Mutating a minibinder against ATP synthase subunit delta

The target is bacterial ATP synthase subunit delta: MANLSSQKYSNIARPYALAAFEVASKKQQLAEWKAFLDSASDIANDPTVSKLLTNPEMTAQRLNALFSEVLASLLDDERRNFLRLLAQNQRLMVLPEIAELYRAYLAKLEKISSVRIITAIEITNEIKQNLARALTKRMQREVTIECEINPSILGGAIIHIGDRVIDGSIRGKLTRLYTNLTS

The starting minibinder is: SEKARRQGALARPRSKQALKHRLEVMSIEENPSLSDEEKAELIRAAREVQDRYERGFDRQLAEINA

Predicted structure:
């Protein structure tokens, strides 16, 4: 049975996690925001800090100062403002759930950025690199391409993007894809 | 990127050490058994230890960025 506290915090956490992920994506700082949120989650989970978070004598200003000082090496203006907002809304205790959701979004992005291509014959490294550049441009994210050779498909390519499969096993489709991606 | 991952691997140990330091200072400040002079001396000693840790982390970041 799911913990009711966990479900409550997950609904509260989602808007903050989405906002963090959106900012991190736009600024190309996905790894920096991951490090920040993981560390912030550790701080919020510390037994002593956890008690401070529920202590009515701890003002939002004091809690924001505590987190900002401890996390100083991981802050920029946007991450500093993120902490300030959470403190002002009395939601610093939600940081572990925010970090968990952020990691899930990051894992999903990495999964759909993984491309596996199955061809009947080996493709050159030049073609592989051109496909990687074209896919990066189309998908607006860096992709990892792994190639496999399977002569039994007779021709064309089978493309796996995460869990999705695109069966383009006719030669003309592969030729057109190459032409469009390298033009 | 690899630099970002290596820098990120330093983030958690660095912040945990900073928290340990901050909580130690708070504990010293709130200890009624210590005189003001004793508190100042203990906090100074704690700061010196934390500064050594911070210099260590700075060296590791410099190596990653080199």
């Amino acid at each position: 049975m799911a913990n009711l506290s966990s479900q409550k915090y997950s609904n509260i956490a989602r808007p903050y996690a989405l906002a963090a992920f959106e900012v991190a994506s736009k600024k190309q700082q996905l790894a920096e925001w991951k490090a920040f949120l993981d560390s912030a989650s550790d701080i919020a989970n510390d037994p002593t800090v956890s008690k401070l978070l529920t202590n009515p004598e701890m003002t939002a200003q004091r809690l924001n100062a505590l987190f900002s000082e401890v996390l100083a090496s991981l802050l920029d203006d946007e991450r500093r403002n993120f902490l300030r907002l959470l403190a002002q809304n009395q939601r610093l205790m939600v940081l572990p759930e925010i970090a968990e959701l952020y990691r899930a979004y990051l894992a999903k992005l990495e999964k759909i950025s993984s491309v596996r291509i199955i061809t009947a014959i080996e493709i050159t490294n030049e073609i592989k690199q051109n496909l990687a550049r074209a896919l990066t441009k189309r998908m607006q994210r860096e992709v990892t391409i792994e190639c496999e050779i399977n002569p039994s498909i007779l021709g064309g390519a089978i493309i796996h993007i995460g869990d999705r499969v695109i069966d383009g096993s006719i030669r003309g489709k592969l030729t057109r894809l190459y032409t469009n991606l390298t033009s | 990127s690899e630099k970002a991952r290596r820098q990120g691997a330093l983030a958690r140990p660095r912040s945990k050490q900073a928290l340990k330091h901050r909580l130690e200072v708070m504990s010293i400040e709130e200890n009624p058994s210590l005189s003001d002079e004793e508190k100042a001396e203990l906090i100074r000693a704690a700061r010196e230890v934390q500064d050594r840790y911070e210099r260590g982390f700075d060296r590791q970041l410099a190596e990653i960025n080199a």

No experiments stand behind the structures or binding outcomes here; all are computed predictions.

The first round mutates E to D at position 30 of the binder's first helix, the helix where all the following rounds also take place. E30 has no steady contact with the target. The mutation is predicted to be neutral, so the starting design remains the parent. D30 makes no steady contact either, and shortening the side chain while keeping its charge seems to matter little.

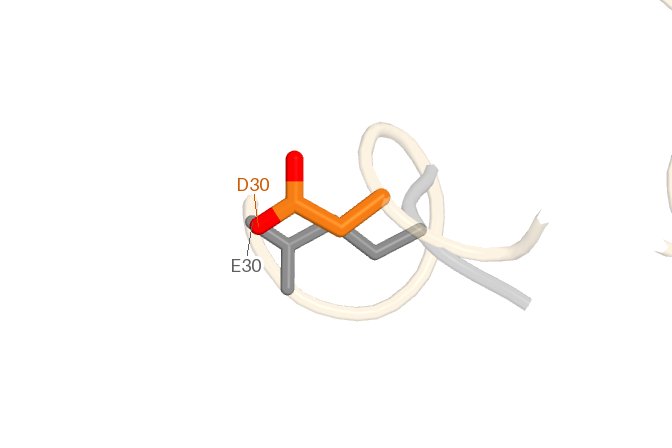
E to D at position 30, with no target residue near enough to draw; close-ups show the old side chain in gray, the new one in orange and target residues in blue. Throughout, dashed lines are the polar contacts of just the one model drawn; some don't hold up in repeat predictions, and the text doesn't count them.

Next comes P to V at position 13, where the proline has no lasting contact with the target. This design ranks better and becomes the parent. V13 does not engage the target either, and the binder's R14 loses its contact with target S73, so the contacts do not explain the gain. Proline lacks the backbone NH that a helix uses for hydrogen bonding, and replacing it may steady the helix.

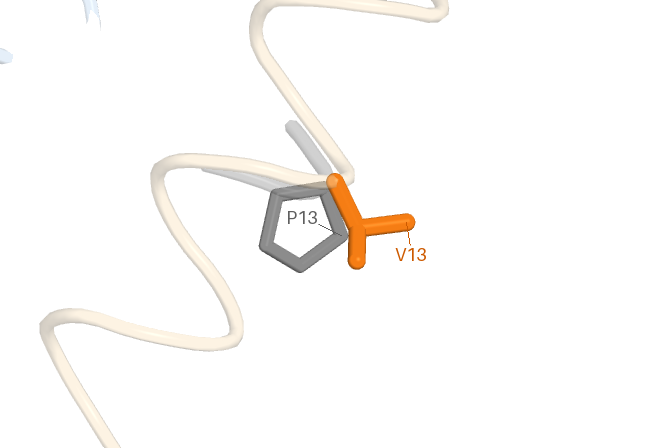
P to V at position 13, with no target residue close enough to show.

Round three changes R to Y at position 22. The arginine lies against L66 and V70 of the target and forms a salt bridge with its E69. Predicted affinity is higher, and Y22 joins V13 in the parent. The salt bridge is gone, but the tyrosine packs against L66, E69 and V70, and the binder's M26 now meets target L52. A broad, rigid ring probably covers this largely nonpolar patch better than a flexible charged chain does.

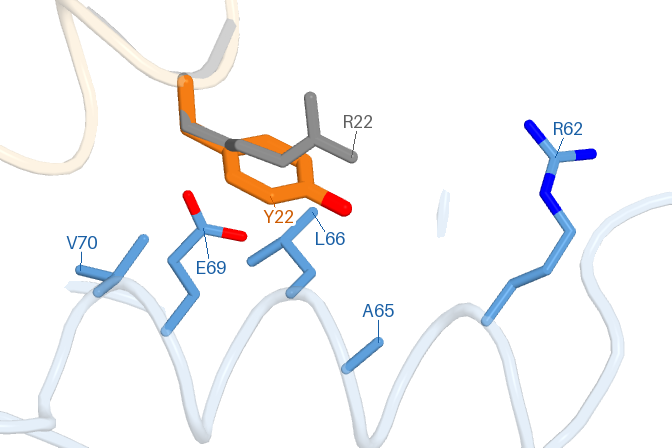
R to Y at position 22, with target R62, A65, L66, E69 and V70.

One helical turn from L19, the binder's L23 rests on target T48. Mutating L to T at position 23 is predicted to weaken binding greatly, and the parent stays. T23 only grazes T48. Threonine is shorter, more polar and less comfortable in a helix, so both lost reach and a less stable backbone could contribute.

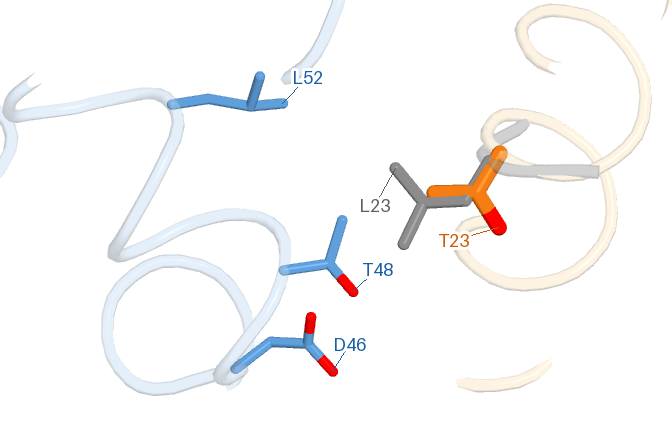
L to T at position 23, with target D46, T48 and L52.

Round five tries K to P at position 20, a lysine with no steady target contact. The variant ranks worse and is dropped. P20 makes no contact itself, but the packing around it shifts. Binder A18 leaves target V70, and binder Y22 leaves target L66. The binder's L23 picks up L66, while its M26 trades target L52 for M58 and L66. This suggests that the proline distorts the helix in the middle of the binding stretch.

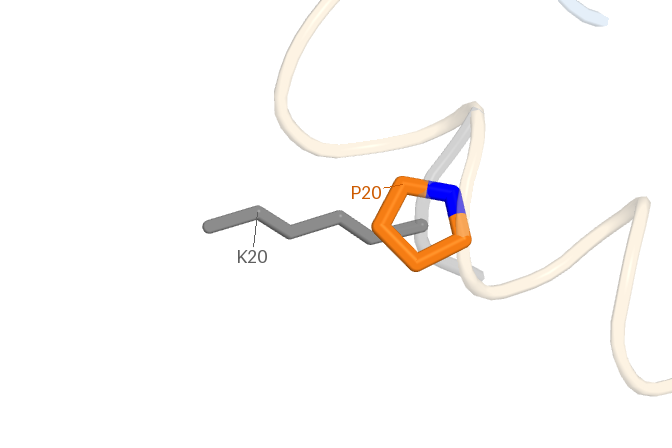
K to P at position 20, where no target residue lies within drawing range.

The next mutation is Y to H at position 22, replacing the ring that sits on target L66, E69 and V70. It is predicted to be deleterious, so the tyrosine is kept. H22 still touches L66 and V70, and it forms a hydrogen bond with E69. Arginine and histidine both make polar bonds to E69 and both rank below tyrosine, which suggests that broad aromatic packing is worth more here.

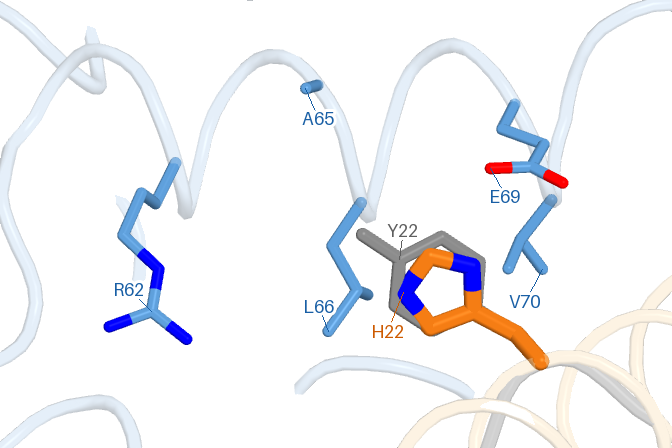
Y to H at position 22, with target R62, A65, L66, E69 and V70.

Round seven swaps A to V at position 18, where the alanine touches target V70. Predicted affinity is lower, and the parent is unchanged. V18 touches the same residue and gains no new partner, so the contacts offer little explanation. Valine's branched side chain may crowd the spot, and it favors a helix less than alanine does.

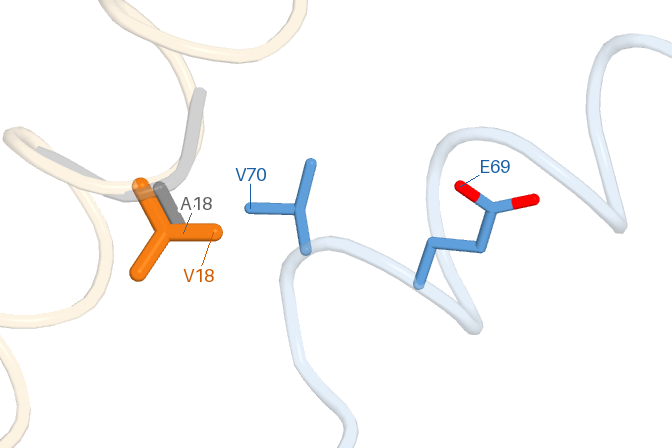
A to V at position 18, with target E69 and V70.

The binder's R12 leans on target D38 and forms a salt bridge with target D42. With R to Q at position 12, the design is predicted to bind worse and is set aside. Q12 hydrogen bonds to D42 but no longer packs against D38. A neutral amide is probably a poorer partner for these acidic residues than a long, positively charged side chain.

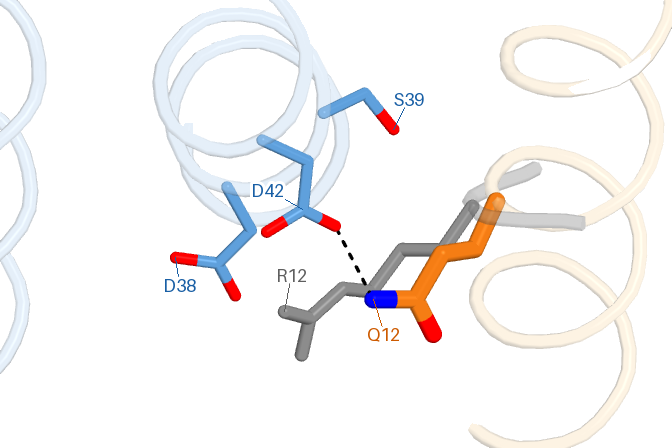
R to Q at position 12, with target D38, S39 and D42.

Round nine mutates L to F at position 19. This leucine nestles among I43, D46, V49 and V70 of the target. The variant ranks far worse, and L19 stays. The prediction settles on no reliable binding pose, so there are no new contacts to read. Phenylalanine is also hydrophobic, which hints that the trouble is fitting a larger, flat ring into the space.

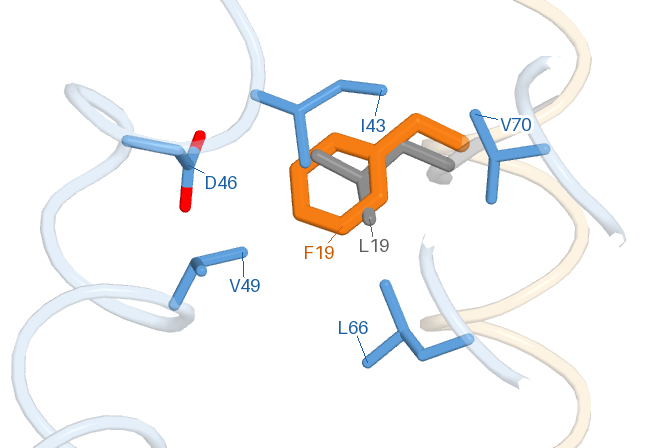
L to F at position 19, with target I43, D46, V49, L66 and V70.

Then comes S to F at position 15, where the parent's serine just brushes target S39, I43, V70 and L71. Predicted affinity is much lower, and the mutation is discarded. F15 packs against target S39 and L74, but its binder neighbors let go: A11 loses target L74, R12 its packing on D38, and K16 its contact with D42. The ring likely acts as a wedge, holding this part of the helix away from the target.

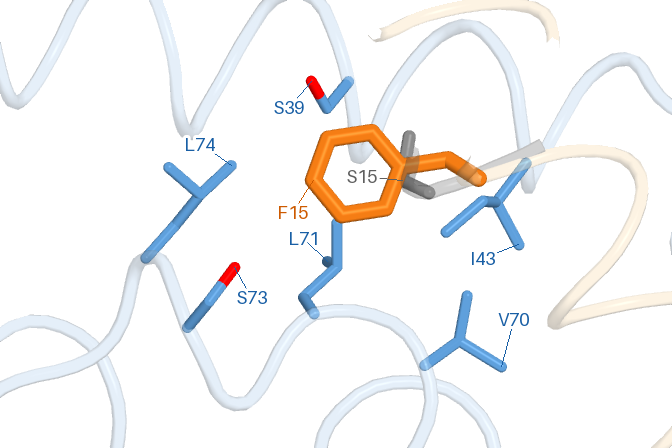
S to F at position 15, with target S39, I43, V70, L71, S73 and L74.

Round eleven changes M to Y at position 26, a methionine in contact with target L52. It ranks worse than the parent, which is retained. Y26 also contacts L52, so the partners alone do not account for the drop. Flexible methionine may adapt to this surface more easily than a stiff ring.

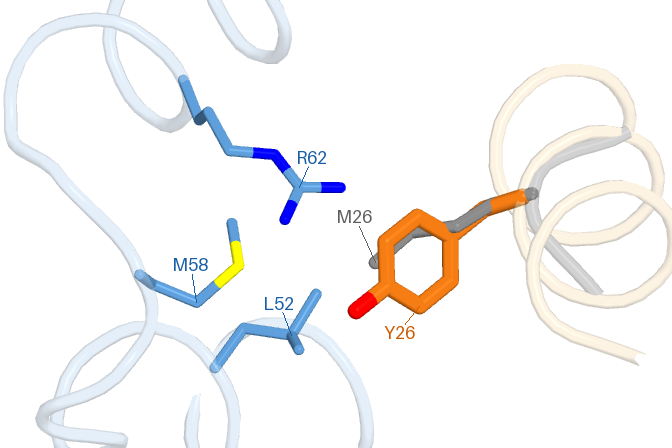
M to Y at position 26, with target L52, M58 and R62.

Next is R to E at position 12, again replacing the arginine that contacts target D38 and pairs with D42. This is predicted to be strongly deleterious, and the arginine remains. E12 puts a negative charge close to D42, and the binder's K16 loses its contact with that aspartate. Repulsion is the likely cause, and it fits the order at this position: positive ranks best, neutral worse and negative far worse.

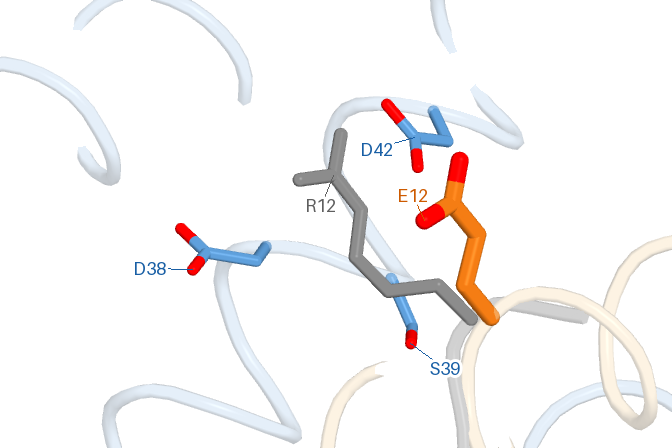
R to E at position 12, with target D38, S39 and D42.

Round thirteen tries L to Y at position 19, the leucine surrounded by target I43, D46, V49 and V70. The design is predicted to bind far worse and is not kept. As with phenylalanine, no dependable pose emerges. Tyrosine presumably has the same difficulty fitting, and it adds a hydroxyl to mostly nonpolar surroundings.

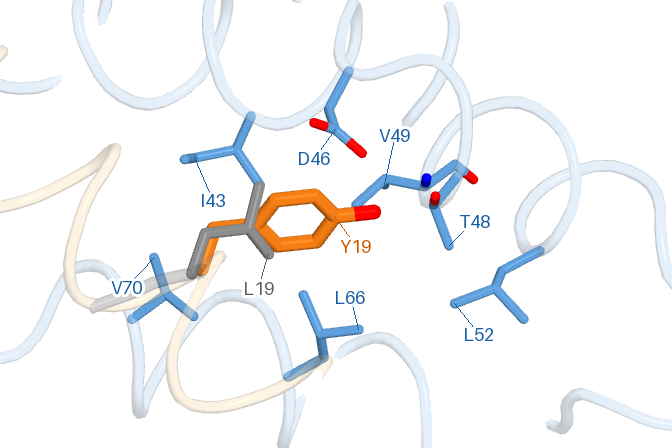
L to Y at position 19, laid onto the earlier design's pose, with target I43, D46, T48, V49, L52, L66 and V70.

L to H at position 19 replaces that same contact with target I43, D46, V49 and V70. It ranks far worse, leaving the parent in place. Once more the binder cannot be positioned with confidence. Histidine is smaller than the other rings but is flat and polar, so the site appears to favor leucine's aliphatic shape as well as its size.

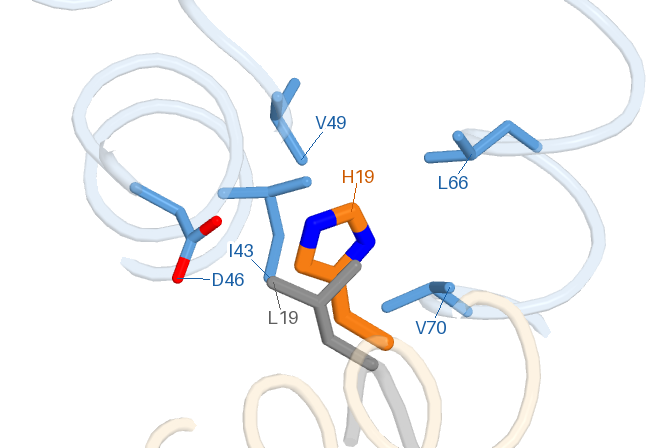
L to H at position 19, overlaid on the earlier design's pose, with target I43, D46, V49, L66 and V70.

Round fifteen mutates S to M at position 15, the serine in light contact with target S39, I43, V70 and L71. It is predicted to weaken binding sharply, so the serine stays. M15 packs against target D42, I43 and V70, while binder Y22 gains a contact with target A65 and a hydrogen bond to the backbone of L66. Yet the binder's A11, R12 and K16 lose the same packing they lost with phenylalanine. Even a flexible side chain seems too bulky here, and the new contacts do not make up for it.

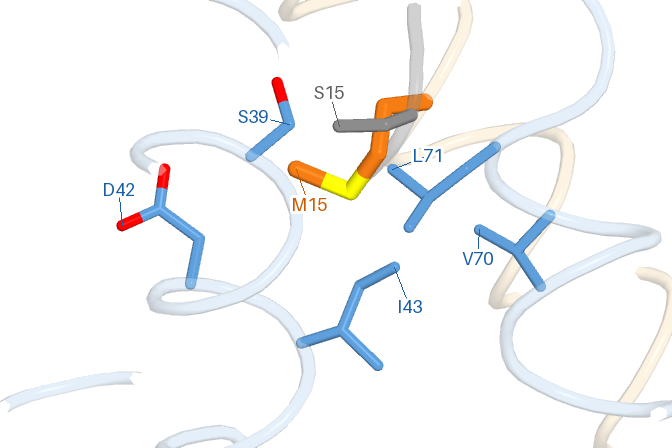
S to M at position 15, with target S39, D42, I43, V70 and L71.

The best design carries P to V at position 13 and R to Y at position 22, and it ranks far better than the start: SEKARRQGALARVRSKQALKHYLEVMSIEENPSLSDEEKAELIRAAREVQDRYERGFDRQLAEINA

Its interface is predicted with confidence. In this model the binder's R14 touches target S73 again, and its E30 forms a salt bridge with target R62, although position 30 had no steady contact when it was mutated.

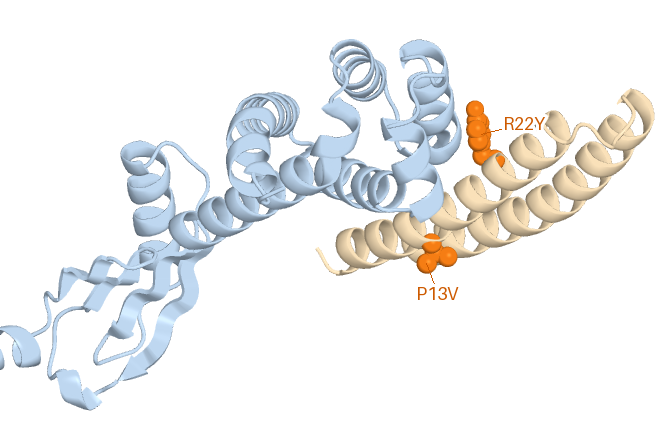
The final complex, with the target in pale blue, the binder in pale orange and the side chains that differ from the start as orange spheres.

For this target, the predictions favor an unbroken helix with a nonpolar center. They favor leucine at binder position 19, among target I43, D46, V49 and V70, leucine at 23 against T48, and tyrosine at 22 across L66, E69 and V70. Binder position 12 does best with a positive charge facing target D38 and D42, with the binder's K16 and A11 adding contacts to D42 and L74. Small side chains suit binder positions 15 and 18, and methionine outranks tyrosine at 26, beside target L52. The choices to avoid in the binder are rings at 19, bulk at 15, a negative charge at 12, a short polar residue at 23, and proline at 13 or 20, even though neither of those positions makes steady contact with the target.